# Questions at the interface of a minibinder and an ArsR-type protein

The target is an HTH arsR-type domain-containing protein from Actinomycetes.

Target sequence: MKALAHPLRWRILRLCWDRALTNKELSDRLGVAPATVLRHVRALVKQDFLAAEPVRSGTRGALERPYRATGRTWRLGLVDVEGEGLARQVDLAMLAAHRAEVLEAGPNANRETARGTLRLGAASQAELNARMIALITEFVERDEADGEPLSYLWSLVARPER

Starting minibinder: GVNAEVYLHRDNGKYTIILMVDEPKVKGENFYKAQELMKEVAKELKKNRDDPDKIEKIFNEFKKEIKKIL

Predicted structure:
Amino acid sequence: MKALAHPLRWRILRLCWDRALTNKELSDRLGVAPATVLRHVRALVKQDFLAAEPVRSGTRGALERPYRATGRTWRLGLVDVEGEGLARQVDLAMLAAHRAEVLEAGPNANRETARGTLRLGAASQAELNARMIALITEFVERDEADGEPLSYLWSLVARPER
Amino acid sequence: GVNAEVYLHRDNGKYTIILMVDEPKVKGENFYKAQELMKEVAKELKKNRDDPDKIEKIFNEFKKEIKKIL
Repeated sequence: MKALAHPLRWRILRLCWDRALTNKELSDRLGVAPATVLRHVRALVKQDFLAAEPVRSGTRGALERPYRATGRTWRLGLVDVEGEGLARQVDLAMLAAHRAEVLEAGPNANRETARGTLRLGAASQAELNARMIALITEFVERDEADGEPLSYLWSLVARPER
Repeated sequence: GVNAEVYLHRDNGKYTIILMVDEPKVKGENFYKAQELMKEVAKELKKNRDDPDKIEKIFNEFKKEIKKIL
């Protein structure tokens, strides 16, 4: 599970979600050295978050091995029993990955950004989270074959009161 | 049923409850209910953090309950 506490690994998983990519293709898209990408790819394969597919012919007949996300992270829930555990580490890694993706996508790739504050009791927070998950799940299930691929992140954090 | 994996991860003396469901067709409502149960179980584990036998018992009961939800 510590494999998911790395921002670059979340970026790899998102790129490999709906298509298989080789180490070279990942290196080119991420702007990261091939050896560094391969280290992360191997870690994700070891934990079954990526799967190697059959080799394919590359340029000049070289064989290249593509990798695809296994879907193992499709529905992931983490709850730390005490404070600063693995759930927090994974949350921070996902946020860093999302920021990096926004920066690399450039000014023409944003489709929507919203921000704000709320003041809700525990029951209302639970209702909000349940309705947000249900709404997003409905649209994930549409899965339009010719639709634009999008990344999203939902994050609700308590504001300091002091 | 649904192919689900449940773990109690321990690192640096701290526990994390992990739920992974590989099935994209699991309804979000059921996954949300499972996450709420995880929060309740985390509170029980915290109360008993110094008693490994109770931690094991609590987590084993959670595994049984999660199968009913999913």

Every structure and outcome here reflects how a prediction model sees the interface, and none is a laboratory measurement.

## The paired strands and their neighbours

What does Y7F+K14L+L19F, in the binder's first two strands, do to the starting design? The mutant ranks lower, so the start remains the incumbent, the best design so far. Y7 rests against target M1 and hydrogen-bonds to target R72, whereas F7, lacking the hydroxyl, holds neither. That loss is a plausible cause, since F19 keeps the backbone bond to target G77 and L14 makes closer contact with target E84.

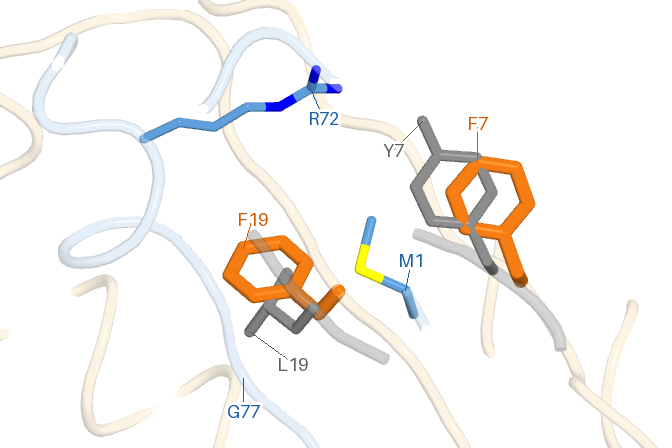
L19F and Y7F near target M1, R72 and G77, with old side chains gray, new ones orange and target residues blue. Only one of the repeated predictions is pictured each time, with dashes for its possible hydrogen bonds; the text goes by what most predictions agree on, which may be fewer bonds.

How does E5M+V21F+Y32L, spanning both strands and the first helix, compare? It ranks about level and is not kept. M5 trades a salt bridge with target R72 for packing, and F21 still touches target R75 but loses the backbone bond to it. On the helix, L32 covers target N129, A130 and I133, as tyrosine does.

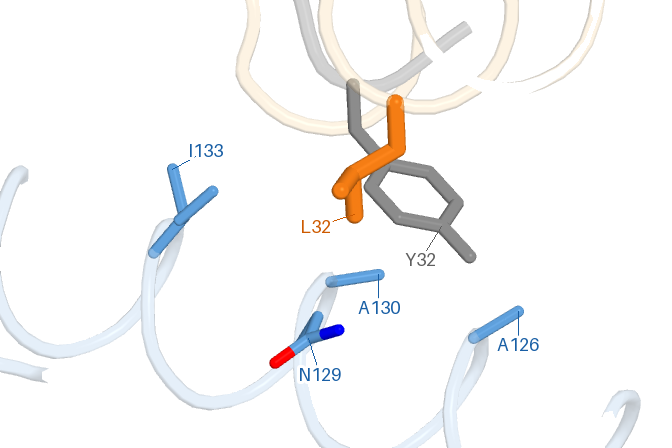
Y32L beside target A126, N129, A130 and I133.

What comes of M20L+R49K? The ranking hardly moves, and the incumbent stays. In the second strand, the shorter L20 gives up target F49 but retains M1, R72 and L76. In a binder loop, K49 preserves the positive charge and the salt bridge to target E82.

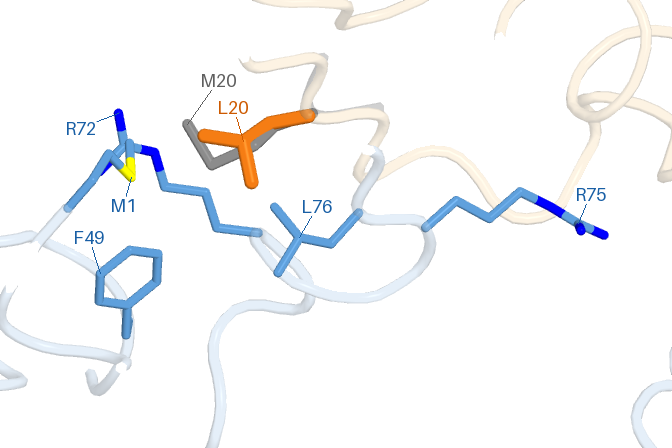
M20L among target M1, F49, R72, R75 and L76.

And M20I+V26F+F31K? This is another near tie, and it is set aside. Like leucine, I20 loses only target F49. Loop residue 26 drops its backbone bond to target R75, and helix residue 31 swaps aromatic packing for a hydrogen bond to the backbone of target W74. New contacts from binder K27 and G28 to target T137 may help offset the losses.

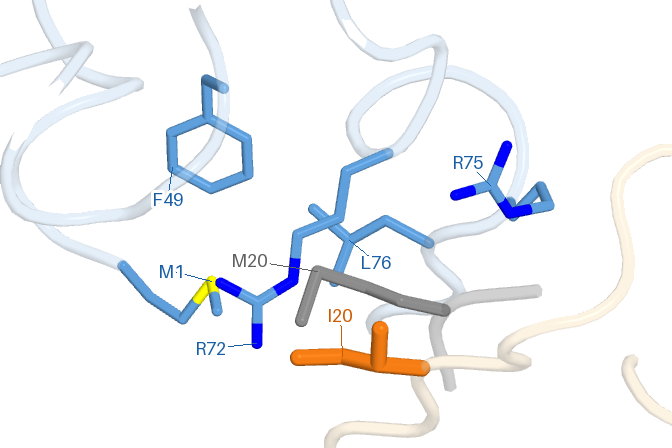
M20I with target M1, F49, R72, R75 and L76.

Where does I17Y+G28W+A42N land? It ranks far below the incumbent. Strand residue Y17 and helix residue N42 each add an interaction with target V81, but the bulky W28 finds no lasting partner. Meanwhile binder M38 loses target G77 and L78, and binder E5 loses its salt bridge. The larger side chains may disturb how the helix sits over the paired strands.

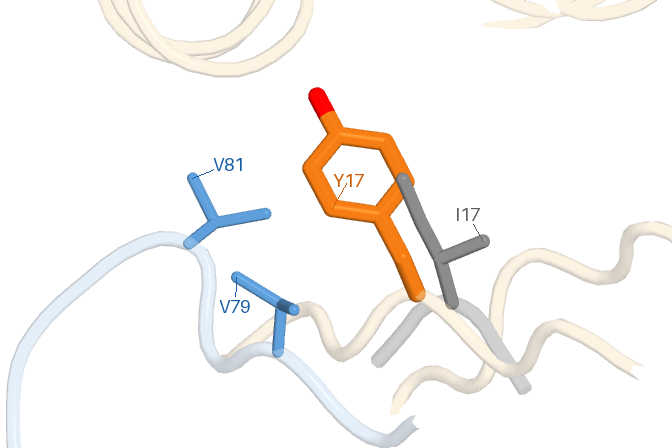
I17Y next to target V79 and V81.

## The helix face and the strands beside it

What happens with D22S+Y32S, in the loop after the second strand and on the helix? The mutant ranks higher and becomes the incumbent. S22 settles against target R72, which aspartate only grazes. S32 keeps just target A130, but binder F31, Q35 and E36 now reach target I133, N129 and A126, respectively. Removing the large ring may let the two helices fit more closely, though neither substitution is tested alone.

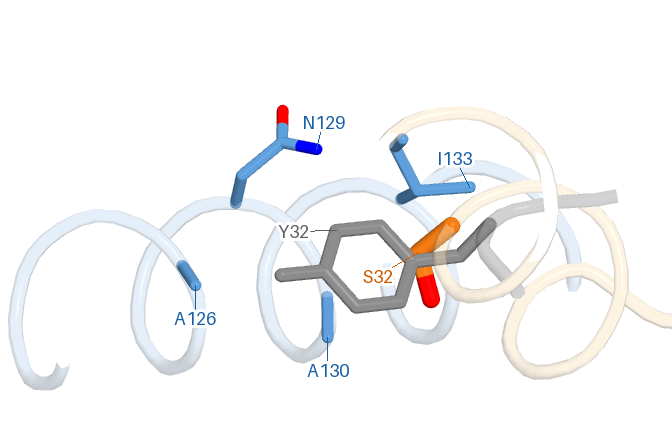
Y32S facing target A126, N129, A130 and I133.

How does D11E+F31A fare? It ranks lower and is dropped. In the first strand, E11 maintains the salt bridge to target K2. On the helix, A31 still touches target R75 but cannot reach I133, and binder Q35 loses its bond to target N129. The missing phenyl ring is the likelier cause.

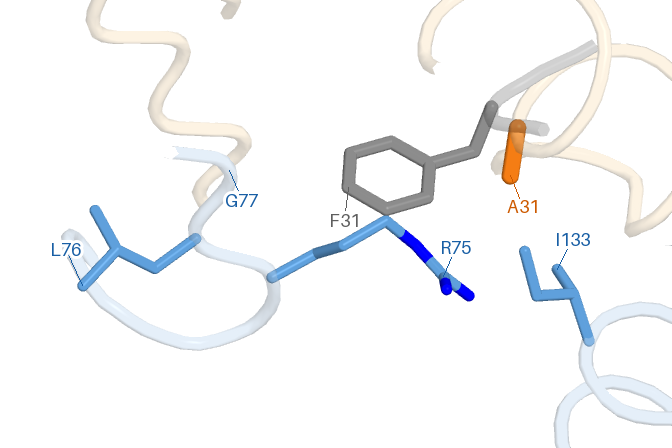
F31A near target R75, L76, G77 and I133.

What is the effect of I17L+I18M+K46F? The rank is much the same, so the incumbent stands. Both strand substitutions stay hydrophobic: L17 keeps the backbone bond to target V79, and M18 still lies against target M1 and L78. On the helix, F46 touches target V81 and E82 as lysine does, suggesting that a charge is optional there.

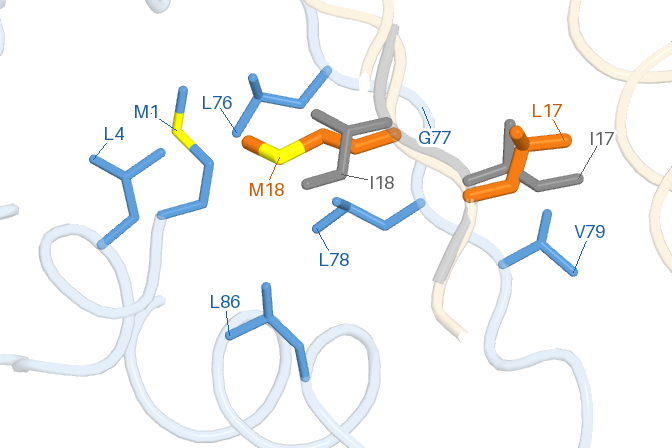
I18M and I17L with target residues including M1, L78 and V79.

What about H9M+L19K, one substitution in each strand? This mutant ranks far lower. In the incumbent, H9 touches target L86 and L19 pairs with the backbone of target G77. The mutant cannot be placed reliably on the target, so its contacts offer no explanation. One possibility is that lysine puts a charge where the paired strands need a nonpolar side chain.

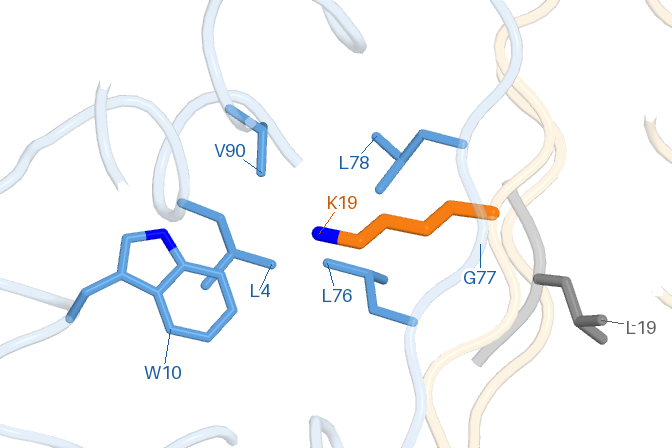
L19K laid onto the earlier design's pose, near target L4, W10, L76, G77, L78 and V90.

How does Y7T+E36P+A42D turn out? It falls far down the ranking. The short T7 loses the tyrosine's contacts with target M1 and R72. P36 gives up target A126 and, lacking a backbone NH, may distort the helix. Farther along that helix, D42 sets a charge against hydrophobic target V81. Any of these could contribute.

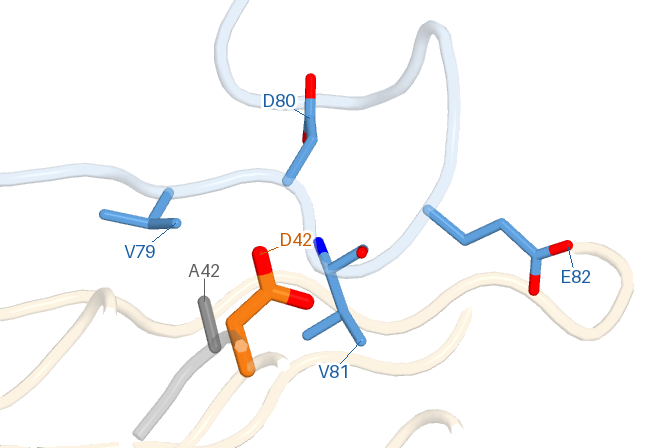
A42D beside target V79, D80, V81 and E82.

Where does E5Q+F31N+Q35L stand? It ranks far lower too. The substitutions remove the first strand's charged partner for target R72, the helix's ring against target R75 and I133, and its hydrogen-bonding partner for target N129. No dependable arrangement of the complex emerges, so the cause is uncertain. Losing F31 need not be decisive, since the mutant containing F31K holds level.

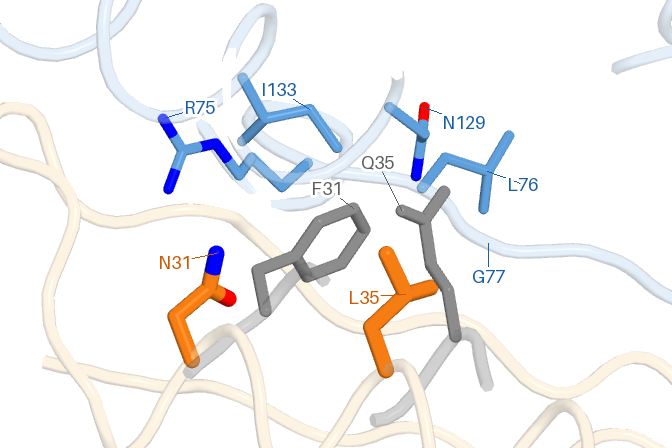
F31N and Q35L overlaid on the earlier design's pose, with target R75, L76, G77, N129 and I133.

What follows from L19V+K46M? The two designs rank about equally, and the incumbent is retained. V19 preserves strand pairing with target G77, consistent with a smaller nonpolar residue being acceptable there. On the helix, M46 leaves target V81 but stays against E82, again without a positive charge.

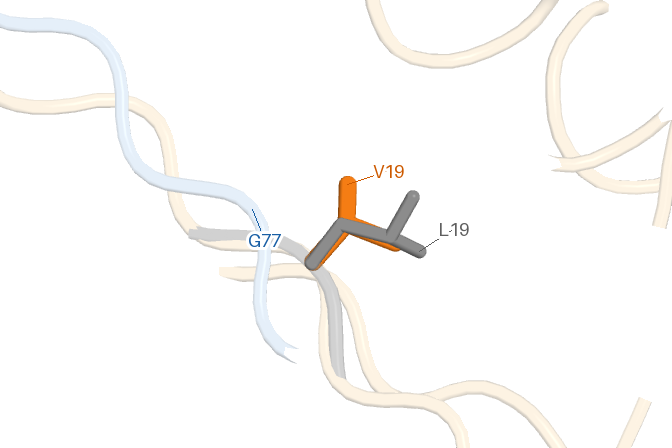
L19V opposite target G77.

How do the helix substitutions S32N+L45I compare? They leave the rank essentially unchanged and are not adopted. N32 still meets target A130, and I45 still meets target V81. Binder S22, Q35 and E36 lose their contacts with target R72, N129 and A126, which suggests that these are not essential.

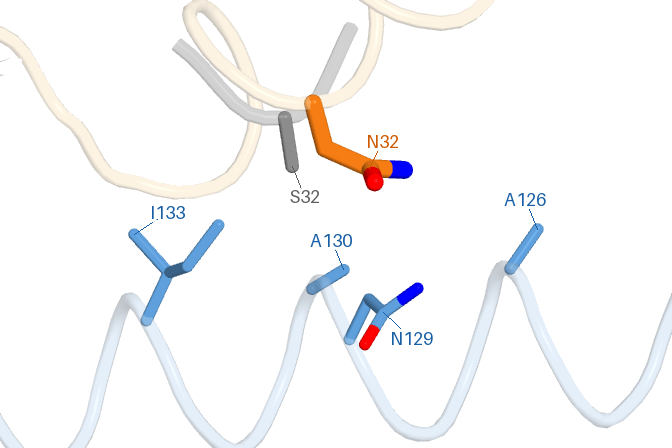
S32N alongside target A126, N129, A130 and I133.

## Around the target's strand and its flanking loops

What does S22L+Q35S+M38D do? It sends the design far lower. Loop residue L22 still touches target R72, while the shorter S35 misses target N129. On the helix, M38 lies across target G77, L78 and V79, but D38 only brushes G77 and V79. Replacing that hydrophobic cover with a short, charged side chain is the likeliest problem.

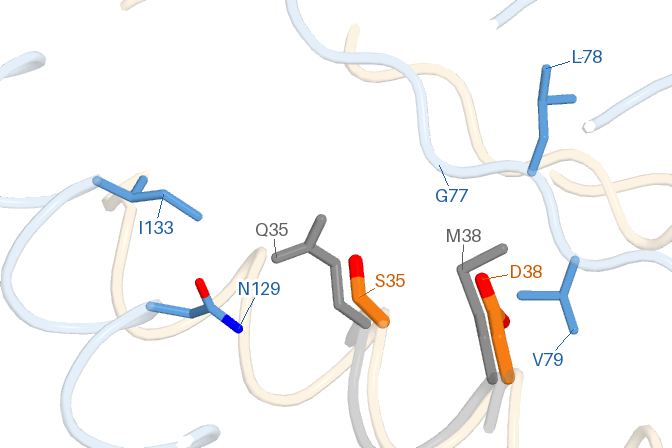
M38D and Q35S near target G77, L78, V79, N129 and I133.

What if threonines come in together, as D11T+I18T+P24T? The result ranks lower. T11 cannot form the salt bridge to target K2, and the smaller, more polar T18 keeps target M1 but loses L78. Loop residue T24 still meets target W74, so suspicion falls on the two strand substitutions.

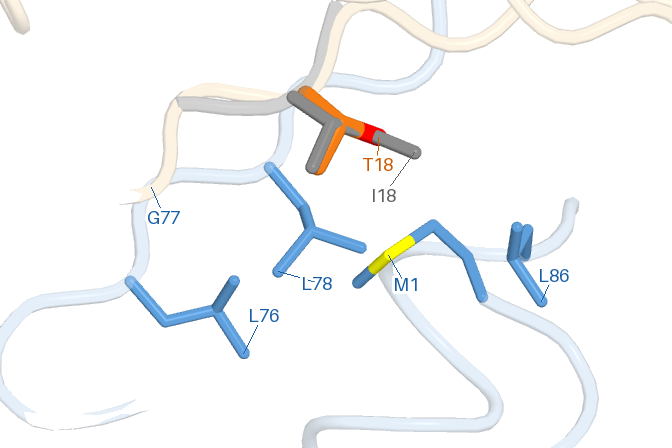
I18T among target M1, L76, G77, L78 and L86.

How does the strand pair Y7L+T16W do? It ranks far beneath the incumbent. Leucine cannot make the hydrogen bond from Y7 to target R72. T16 fits against target L78 and L86 while bonding to D80, a setting that tryptophan may overcrowd. Both ideas are tentative, because the mutant's position on the target is unresolved.

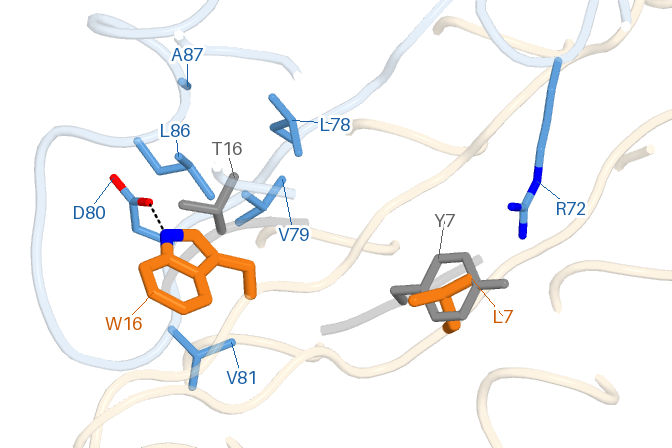
T16W and Y7L with target residues including R72, L78, D80 and L86.

What is the outcome of M20L+E23D+G28P? It ranks higher, and all three substitutions are carried forward. Early in the helix, glycine only skims the target, whereas the ring of P28 nestles against target I133, A134 and T137. Proline often suits a helix's first turn, and it seems the best explanation: L20 again loses target F49, and loop residue D23 makes no stable contact. No mutant isolates it, however.

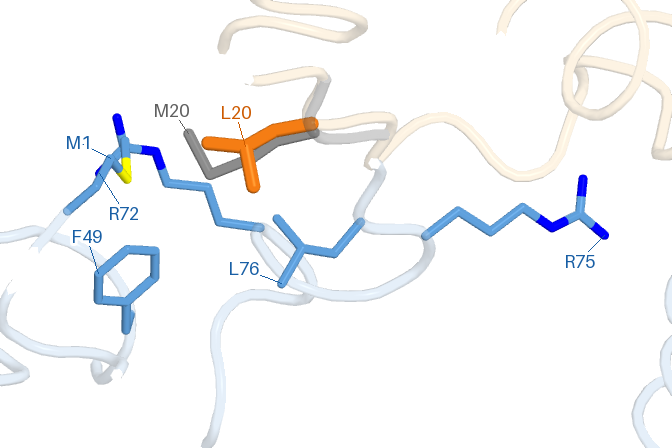
M20L surrounded by target M1, F49, R72, R75 and L76.

Where does P24R+Q35Y+R49K place? It ranks above the incumbent and replaces it. Loop residue R24 leans on target W74, which proline scarcely reaches in the preceding design. On the helix, Y35 exchanges a hydrogen bond to target N129 for packing against G77 and V79, and binder K39 also meets V79. K49 keeps the salt bridge to target E82. Fuller coverage of the target's strand and W74 may explain the gain, but the contributions cannot be separated.

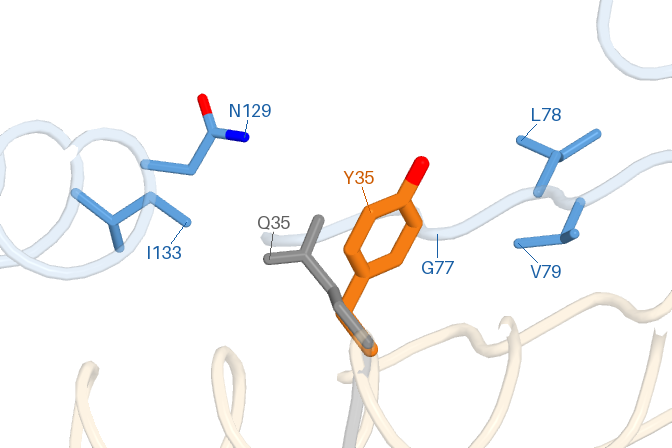
Q35Y beside target G77, L78, V79, N129 and I133.

What does T16E+A42V bring? The mutant ranks far lower and is discarded. Its placement on the target is too uncertain to read contacts from. In the strand, glutamate might be repelled by target D80, the hydrogen-bond partner of T16. On the helix, valine might crowd the spot where A42 meets target V81.

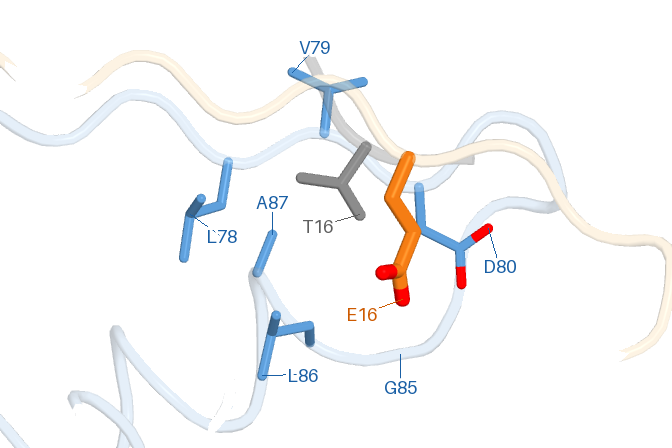
T16E near target L78, V79, D80, G85, L86 and A87.

## The whole interface

The best design overall carries M20L+D22S+E23D+P24R+G28P+Y32S+Q35Y+R49K. It ranks far higher than the start, and its interface is predicted with confidence.

Its sequence: GVNAEVYLHRDNGKYTIILLVSDRKVKPENFSKAYELMKEVAKELKKNKDDPDKIEKIFNEFKKEIKKIL

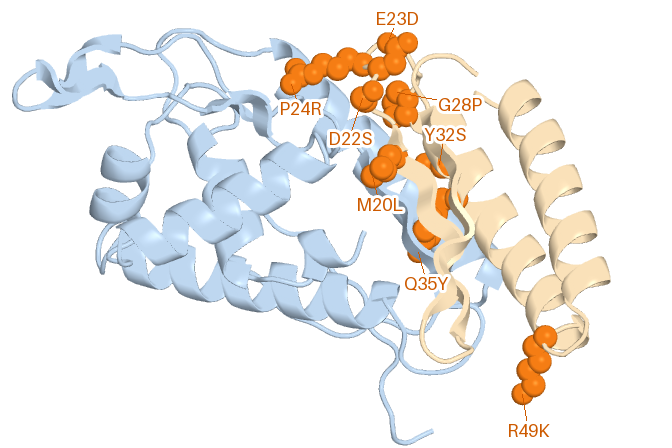
The final complex, with the target pale blue, the binder pale orange and side chains that differ from the start as orange spheres.

What does this target want from a binder? The predictions favor a strand whose residues 15, 17, 19 and 21 pair, backbone to backbone, with target V81, V79, G77 and R75. Along it, they favor a compact hydrogen-bonding T16 by target D80 and nonpolar side chains at 18, 19 and 20. On the binder's first strand, they favor Y7 against target M1 and R72, and an acid at 11 facing target K2. Binder E5 and a basic residue at 49 add salt bridges to target R72 and E82, though the former appears dispensable.

On the binder's helix, the favored combination sets P28, F31 and a small residue at 32 against the target's helix. Y35, hydrophobic M38, small A42 and an aliphatic residue at 45 cover the target from G77 to V81, while binder R24 meets W74 from the preceding loop.

The predictions disfavor mutants that replace Y7 or T16, enlarge A42, put a charge at 19 or 38, or place proline within the helix at 36. Each of these changes comes with other substitutions, so every such warning is an inference.